# Side-chain changes in a minibinder against a BrnT family toxin

The target is a BrnT family toxin from a Hyphomicrobiales bacterium, and the binder is a helical minibinder of 94 residues. All structures and binding outcomes here come from computational prediction, and none is measured in an assay.

Target sequence: MDPEFDWDVDKAASNLAKHGVSFEVVPNLPWSEMDVRRDGRFDYGKERWRALDVSNRLLIVFTRRGGRYRIISVRRVHAKEVRQWERRS

Starting binder: MSKKEKLLRELIRVMIRVREMLGEPEQVEGLEELKESPDPGYVARILLVASEVFVEEAKKKSKEKGKEKEVEKDIKKIRKLREELIKEIKKESQ

Here is the predicted structure of the unmutated complex.
């Protein structure tokens, strides 16, 4: 059962302009295989989550709203960042 | 192909060219994917905002890399295409 996704159009536009990644890829990622973790570095009144897609080397930041993931950012990561992710669980 | 769709494709093409001039060819994939989107209304909304942010980021990067002259014409073209896109959107939102 895959989650539903939404996002702010302005955030999607900014992410595309800054990182070169369209939020439209997100629903098609292999979410059932992806490692999802709490983002403990920021507290904005809403709980933030991070997910890493190792196959495409994409890091997704999002919040949860009921049964939906609200996408905040998507960017490519390097092999070093993947290794750091695997160490830091 | 509609005027809006032609504007969107041209805007994407110029943005891709700027990415390449600034040595960021890996960051064109998201723009290429928008060309394949079946929803031109969504693409227009995305590019209206993205082109503004893109211009500011491209100006900053061009200064850092000493390439201001190389991208100047394309930045002006992006702004012109953005203005034309706004006009087309206003016509459709009657």
């Amino acid at each position: 059962m895959d989650p539903e996704f939404d996002w702010d159009v302005d955030k999607a536009a900014s992410n595309l302009a800054k990182h070169g990644v369209s939020f439209e890829v997100v629903p098609n990622l292999p979410w059932s295989e992806m490692d999802v973790r709490r983002d403990g570095r920021f507290d904005y009144g809403k709980e933030r989550w991070r997910a890493l897609d190792v196959s495409n080397r994409l890091l997704i930041v999002f919040t949860r709203r009921g049964g939906r993931y609200r996408i905040i950012s998507v960017r490519r990561v390097h092999a070093k960042e993947v290794r750091q992710w695997e160490r830091r669980s | 192909m509609s005027k809006k769709e032609k504007l969107l494709r041209e805007l994407i093409r110029v943005m891709i060219r700027v990415r390449e001039m600034l040595g960021e060819p890996e960051q064109v994939e998201g723009l290429e994917e928008l060309k394949e989107s079946p929803d031109p209304g969504y693409v227009a909304r995305i590019l209206l905002v993205a082109s503004e942010v893109f211009v500011e980021e491209a100006k900053k990067k061009s200064k850092e890399k000493g390439k201001e002259k190389e991208v100047e014409k394309d930045i002006k073209k992006i702004r012109k295409l953005r203005e034309e896109l706004i006009k087309e959107i206003k016509k459709e939102s009657q």

The site centres on a target helix running through Val9, Ala13, Leu16 and His19. Around it lie the target's loop residues Trp7 and Gly20 to Ser22, Glu24 on the next helix, and Arg76 on a strand. The binder meets this surface mainly with its second and third helices.

Each variant is built on and compared with the template, the best design so far. Changes are always in the binder, and target residues are marked as such.

## Leucine in place of Arg19, phenylalanine in place of Leu31, asparagine in place of Pro38

Arg19, on the first helix, hydrogen-bonds to the backbone of target Leu16 and Ala17. Leu31, on the second, rests against target Leu16, and loop residue Pro38 has no stable contact.

These substitutions enhance predicted affinity, and the variant becomes the template. Leu19 and Asn38 make no lasting contact, while Phe31 stays on target Leu16. Glu26 gains a backbone hydrogen bond to target Arg76, and Gln27 reaches target Gly20. The ring may cover the leucine better, but the changes cannot be credited separately.

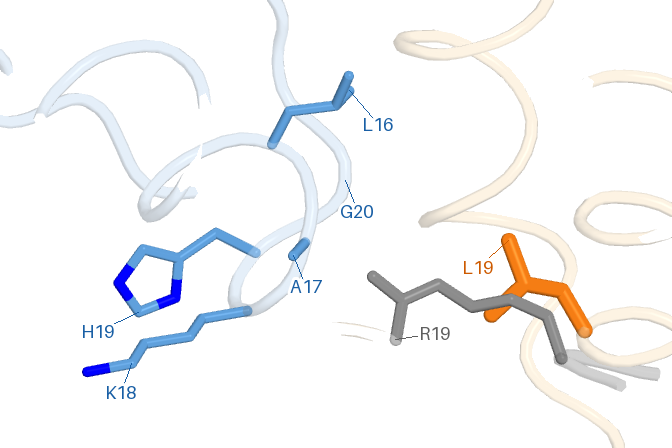
Leucine in place of Arg19 near target Leu16 to Gly20, with the old side chain gray, the new one orange and target residues blue. Only one of the repeated predictions is pictured each time, with dashes for its possible hydrogen bonds; the description keeps to bonds found in a majority of the models.

## Threonine in place of Phe31

Phe31 makes a hydrophobic contact with target Leu16.

Once threonine is in the sequence, predicted affinity is much lower. No reliable binding pose emerges. A short, polar side chain probably cannot cover the leucine as the ring does.

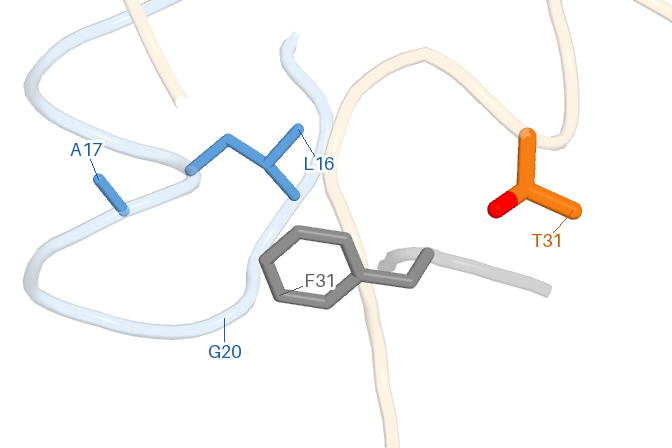
Threonine in place of Phe31, overlaid on the template's pose near target Leu16, Ala17 and Gly20.

## Leucine in place of Glu24, phenylalanine in place of Gln27, tyrosine in place of Phe31

The binder's Glu24 sits in a loop without steady contacts. Gln27 lies against target His19 and Gly20, and Phe31 against target Leu16.

The thing to know about this trio is that it leaves the predicted interaction about the same, so the template stays. Leu24 remains uninvolved, Tyr31 keeps target Leu16, Phe27 adds target Lys18, and Tyr42 picks up target Val9. However, Glu29 loses its salt bridge to target Arg76, and Gly30 its backbone hydrogen bond to target Gly20. The gains and losses may cancel.

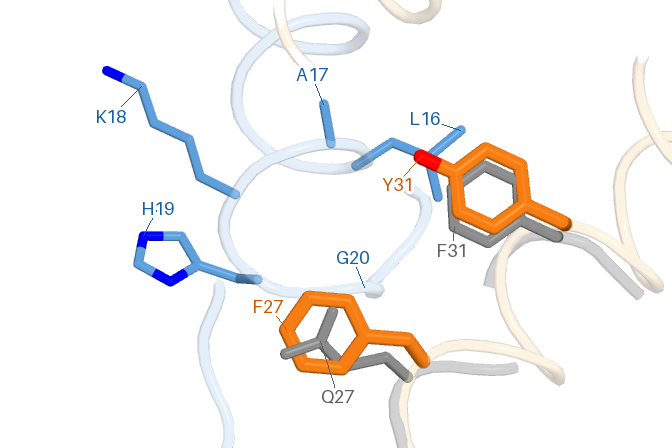
Phenylalanine in place of Gln27 and tyrosine in place of Phe31, beside target Leu16 to Gly20.

## Isoleucine in place of Glu29, glutamate in place of Tyr42, isoleucine in place of Glu57

Glu29 pairs with target Arg76. On the third helix, Tyr42 hydrogen-bonds to target Trp7 and leans on target Glu24, while Glu57 touches target Lys18.

All told, this variant is predicted to bind far more weakly. Ile57 keeps its contact, but Ile29 only grazes target Gly20 and Arg76, and Glu42 brings a negative charge near target Glu24. Arg45 loses target Val9, and Ile46 loses target Ala12. The missing salt bridge and the repulsion plausibly both contribute.

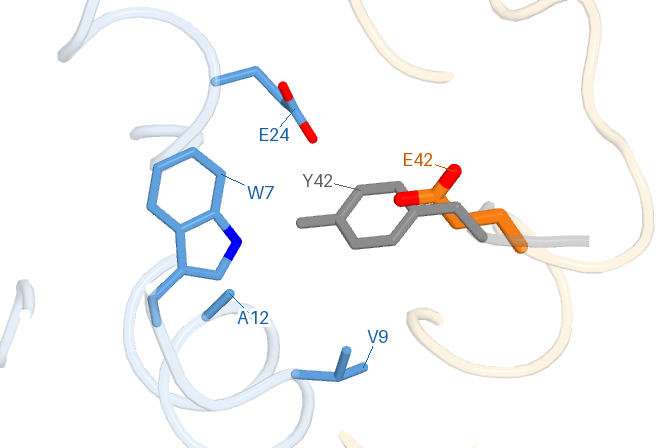
Glutamate in place of Tyr42, with target Trp7, Val9, Ala12 and Glu24.

## Tryptophan in place of Gln27, lysine in place of Arg45, valine in place of Ile46

Gln27 contacts target His19 and Gly20. Arg45 rests on target Val9, and Ile46 spans target Val9, Ala12 and Ala13.

The substitutions reduce predicted affinity. Trp27 spreads over target Ala17 to Gly20, hydrogen-bonding to the Ala17 backbone, and Ser37 bonds to target Glu24. Yet Lys45 hardly reaches target Val9, and Val46 keeps only target Ala13. Thinner packing along the third helix may outweigh the gains.

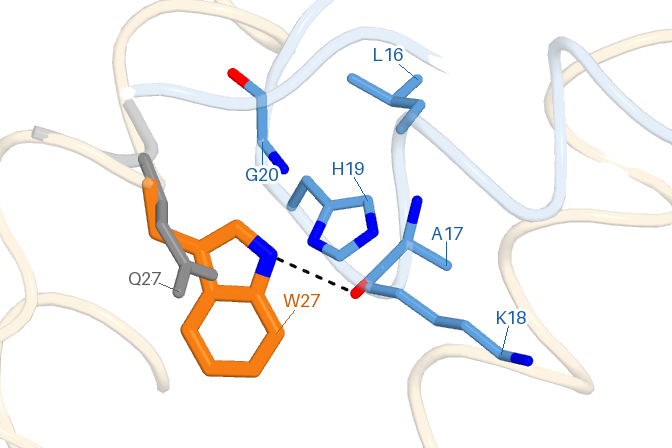
Tryptophan in place of Gln27, beside target Leu16 to Gly20.

## Methionine in place of Glu57

Glu57 lies against target Lys18.

With methionine in the sequence, affinity is expected to be lower. Met57 leaves the lysine and only brushes target Ala17. A long acidic side chain probably suits this positively charged neighbour better, although no salt bridge is modelled.

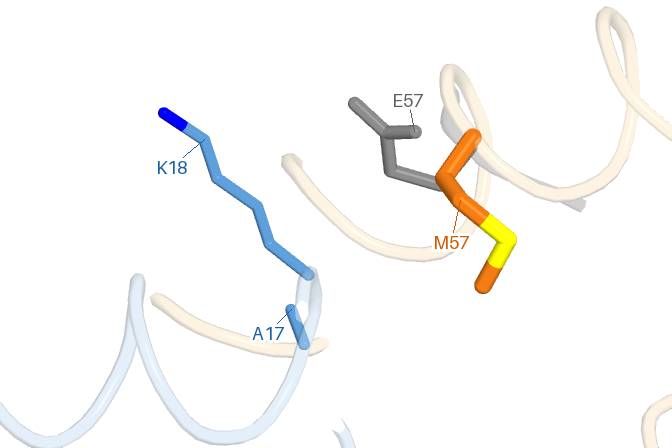
Methionine in place of Glu57, near target Ala17 and Lys18.

## Leucine in place of Phe31, threonine in place of Ser37, phenylalanine in place of Glu57

Phe31 covers target Leu16, loop residue Ser37 has no steady partner, and Glu57 meets target Lys18.

This combination greatly weakens the predicted interaction, leaving no dependable pose. Leu31 is compatible with a pose in the starting design, so it is unlikely to be the whole explanation. Losing the acid at 57 may contribute.

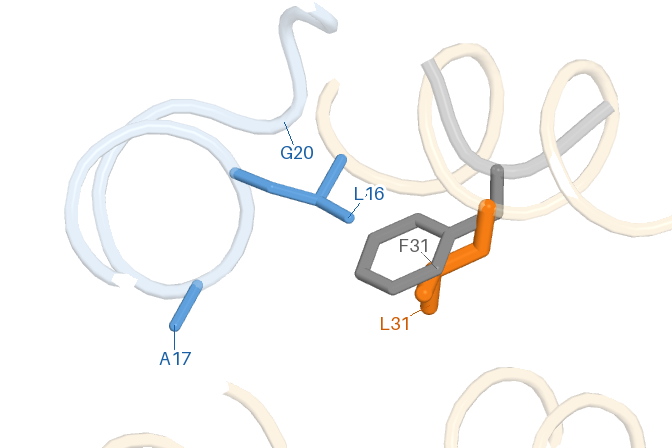
Leucine in place of Phe31, with target Leu16, Ala17 and Gly20.

## Arginine in place of Glu33, tryptophan in place of Tyr42, valine in place of Phe54

Glu33 skims target Ser22 and Val25, Tyr42 bonds to target Trp7, and Phe54 grazes target Ala17.

All told, modelled binding is much weaker, and the binder cannot be placed with confidence. Tryptophan lacks tyrosine's hydroxyl, and valine removes much of the bulk at 54. Either could matter, as could the charge reversal at 33.

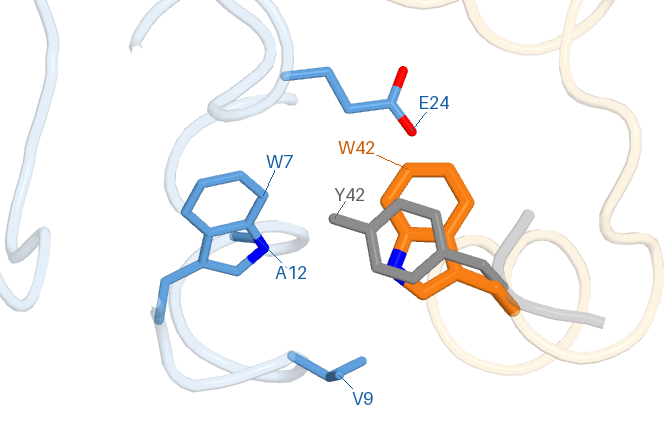
Tryptophan in place of Tyr42, with target Trp7, Val9, Ala12 and Glu24.

## Asparagine in place of Leu34, tryptophan in place of Arg45, glutamate in place of Ala50

Leu34 touches target Leu16, Arg45 touches target Val9, and Ala50 faces target Ala13.

The substitutions sharply reduce predicted affinity. No convincing pose remains. Asn34 and Glu50 bring polar groups to nonpolar contacts, and the close alanine pairing probably leaves little room for glutamate.

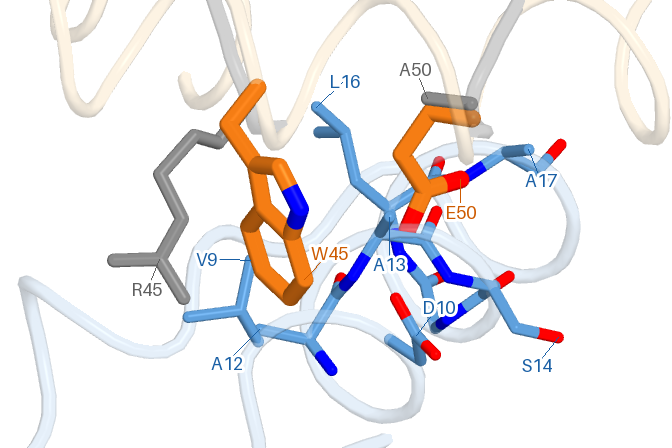
Tryptophan in place of Arg45 and glutamate in place of Ala50, overlaid on the template's pose along target Val9 to Ala17.

## Alanine in place of Gln27, glutamate in place of Tyr42, lysine in place of Phe54

Gln27 meets target His19 and Gly20, Tyr42 meets target Trp7 and Glu24, and Phe54 lies at the edge of target Ala17.

Once these changes are in, predicted affinity is far lower. The pose is uncertain. Glu42 may again repel target Glu24, though the smaller residue at 27 and the charge at 54 could also be responsible.

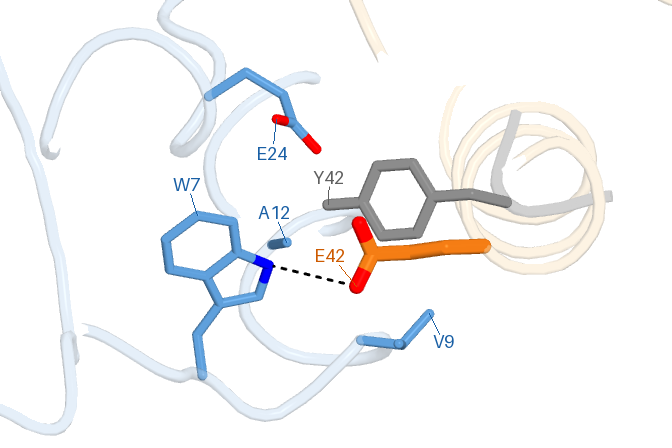
Glutamate in place of Tyr42, near target Trp7, Val9, Ala12 and Glu24.

## Tyrosine in place of Phe54

Phe54 makes only marginal contact with target Ala17.

The thing to know about this added hydroxyl is that it greatly weakens the predicted interaction. Tyr54 still grazes target Ala17, and Glu26 gains packing against target Arg76, so the contacts do not explain the drop. Position 54 may matter for the binder's own fold.

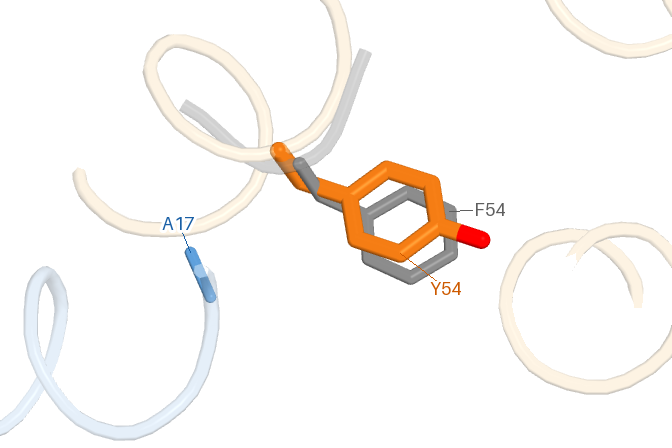
Tyrosine in place of Phe54, near target Ala17.

## Lysine in place of Gln27, leucine in place of Phe31, aspartate in place of Ser37

Gln27 rests on target His19 and Gly20, and Phe31 on target Leu16. Ser37 has no consistent contact.

All told, this variant is predicted to bind more weakly. Lys27 keeps both contacts and bonds to the backbone of target Lys18, and Leu31 still meets target Leu16. Asp37, however, sits near the like charge of target Glu24. That repulsion and the smaller side chain at 31 are plausible costs.

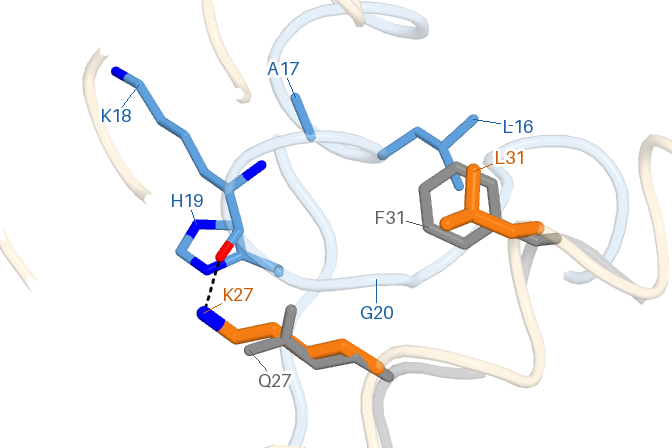
Lysine in place of Gln27 and leucine in place of Phe31, beside target Leu16 to Gly20.

## Isoleucine in place of Glu33, valine in place of Leu34, glutamate in place of Lys87

Glu33 skims target Ser22 and Val25, and Leu34 touches target Leu16. Lys87, on the fourth helix, has no steady contact.

The substitutions enhance predicted affinity, and this variant becomes the template. Ile33 settles against target Ser22, Val34 retains target Leu16, and Glu87 stays out of the interface. Firmer packing and one less acid near target Glu24 may help, though no change is isolated.

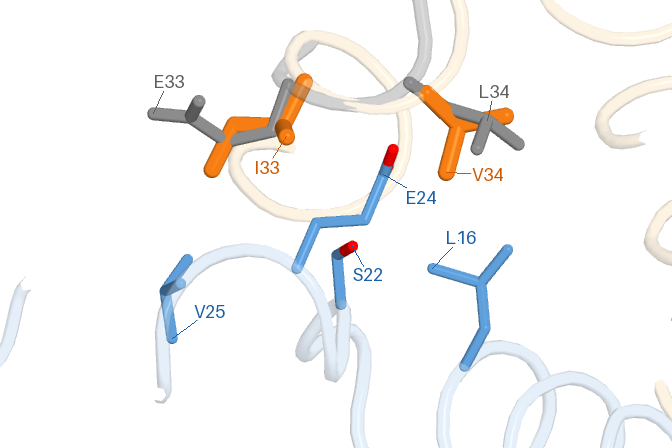
Isoleucine in place of Glu33 and valine in place of Leu34, with target Leu16, Ser22, Glu24 and Val25.

## Lysine in place of Gly30, glutamine in place of Phe31, serine in place of Glu57

Gly30 shares a backbone hydrogen bond with target Gly20. Phe31 contacts target Leu16, and Glu57 contacts target Lys18.

Once these are in the sequence, expected affinity is much lower, with no trustworthy pose. A side chain at 30 may obstruct the close backbone approach, and the other changes remove features whose loss is already predicted to be costly.

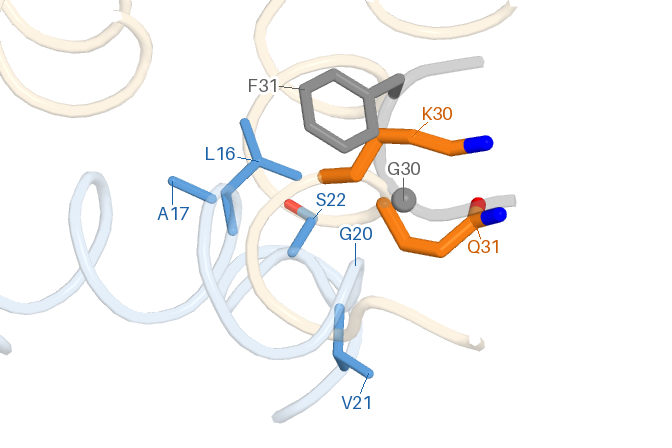
Lysine in place of Gly30 and glutamine in place of Phe31, overlaid on the template's pose near target Leu16, Gly20 and Ser22.

## Tyrosine in place of Glu26, tryptophan in place of Phe31, valine in place of Ala50

Glu26 lies against target Arg76, Phe31 against target Leu16, and Ala50 against target Ala13.

These changes strongly weaken the predicted interaction. No clear pose is found. All three add bulk, so crowding is a reasonable guess, and an acid beside target Arg76 is also lost.

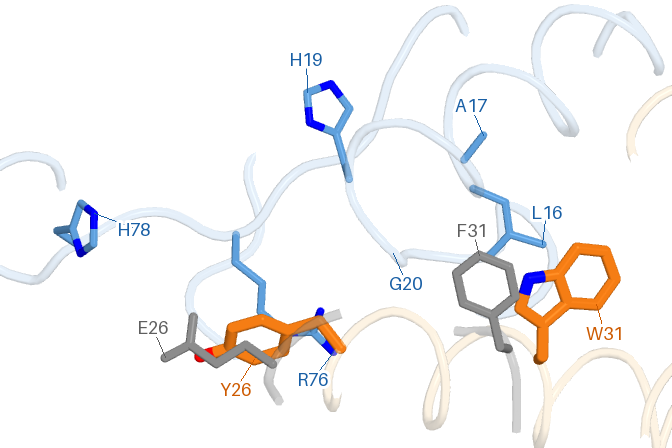
Tyrosine in place of Glu26 and tryptophan in place of Phe31, with target Leu16, Gly20, Arg76 and His78.

## Isoleucine in place of Glu26, phenylalanine in place of Tyr42, histidine in place of Lys61

Glu26 contacts target Arg76, Tyr42 hydrogen-bonds to target Trp7, and Lys61, on the third helix, just reaches target Lys18.

All told, the variant is predicted to bind much more weakly. Its placement is unresolved. Phenylalanine keeps the ring but lacks the hydroxyl, which suggests that the bond to target Trp7 matters, though losing Glu26 could be equally important.

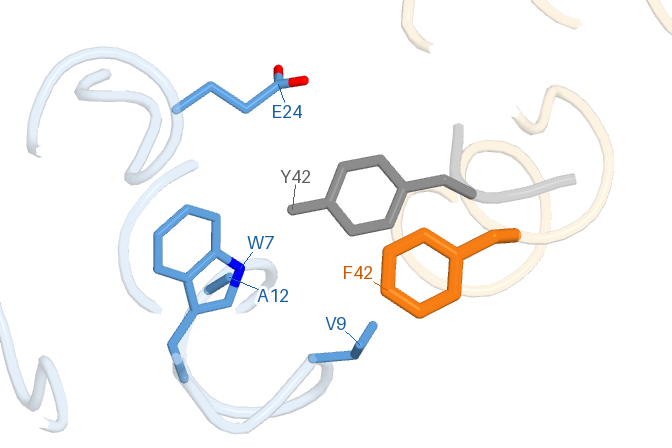
Phenylalanine in place of Tyr42, overlaid on the template's pose near target Trp7, Val9, Ala12 and Glu24.

## Asparagine in place of Ser37

In the current template, Ser37 lightly touches target Glu24.

The substitution enhances predicted affinity and is carried into the template. Asn37 both packs against target Glu24 and hydrogen-bonds to it. Its amide probably offers a donor with more reach than serine or threonine, without aspartate's repelling charge.

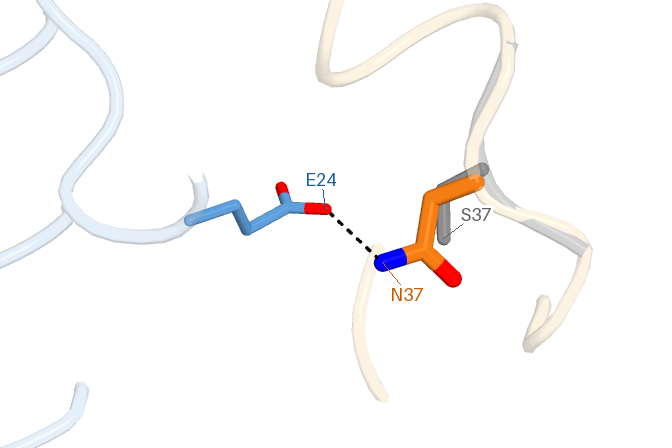
Asparagine in place of Ser37, beside target Glu24.

## Alanine in place of Gly30, tyrosine in place of Ile33, aspartate in place of Glu57

Gly30 bonds to the backbone of target Gly20, Ile33 lies on target Ser22 and Glu24, and Glu57 meets target Lys18.

With these changes in place, predicted affinity is far lower, and no pose is reliable. Ala30 and Tyr33 may crowd the target's loop, while Asp57 keeps the charge but shortens the reach.

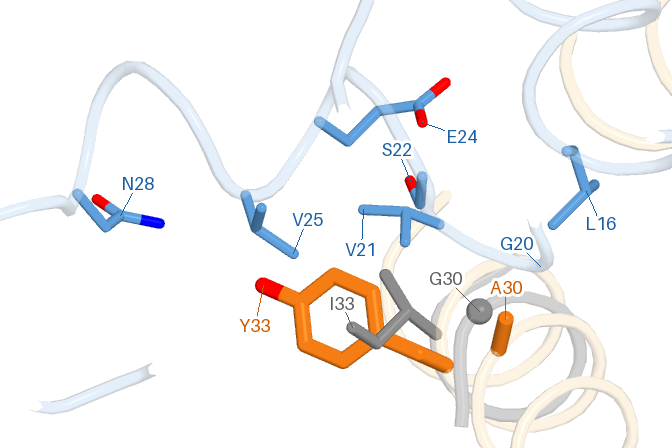
Tyrosine in place of Ile33 and alanine in place of Gly30, with target Leu16, Gly20, Ser22 and Glu24.

## The best design and what the target wants

The best design is the Asn37 variant, which also carries Leu19, Phe31, Ile33, Val34, Asn38 and Glu87. It is predicted to bind far better than the starting design, with a confidently modelled interface.

Final binder: MSKKEKLLRELIRVMIRVLEMLGEPEQVEGFEIVKENNDPGYVARILLVASEVFVEEAKKKSKEKGKEKEVEKDIKKIRKLREELIEEIKKESQ

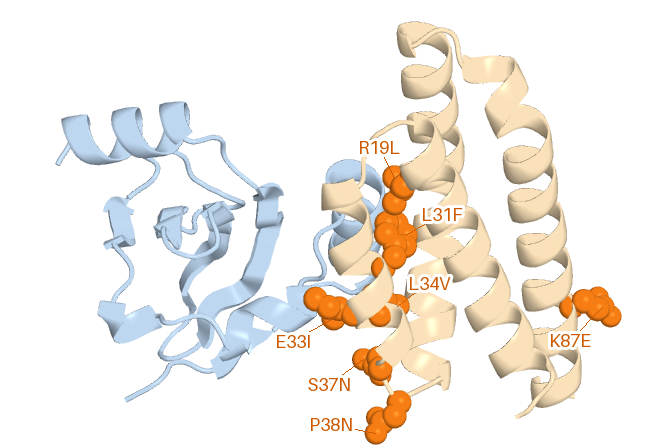
The final complex, with the target pale blue, the binder pale orange and side chains that differ from the start as orange spheres.

The predictions favor nonpolar cover for the target helix: Phe31 and Val34 on target Leu16, Ile46 across target Val9, Ala12 and Ala13, and a small Ala50 opposite target Ala13. Val49 and Val53, never varied, extend this surface, and Ile33 packs on target Ser22 and Glu24.

Around that patch, they favor matched polar partners. Tyr42 bonds to target Trp7, and the neutral Asn37 to target Glu24. Arg45 packs on target Val9 and forms a salt bridge with target Asp10. Glu26 and Glu29 meet target Arg76, Glu57 meets target Lys18, and Gln27 and Gly30 fit closely against target Gly20.

The predictions disfavor acids near target Glu24, small or polar residues at 31, extra bulk at 30 or 50, and replacing Tyr42, Phe54 or Glu57. Single changes support the preferences at 31, 37, 54 and 57. The others rest on modelled contacts and combined changes, and are less certain.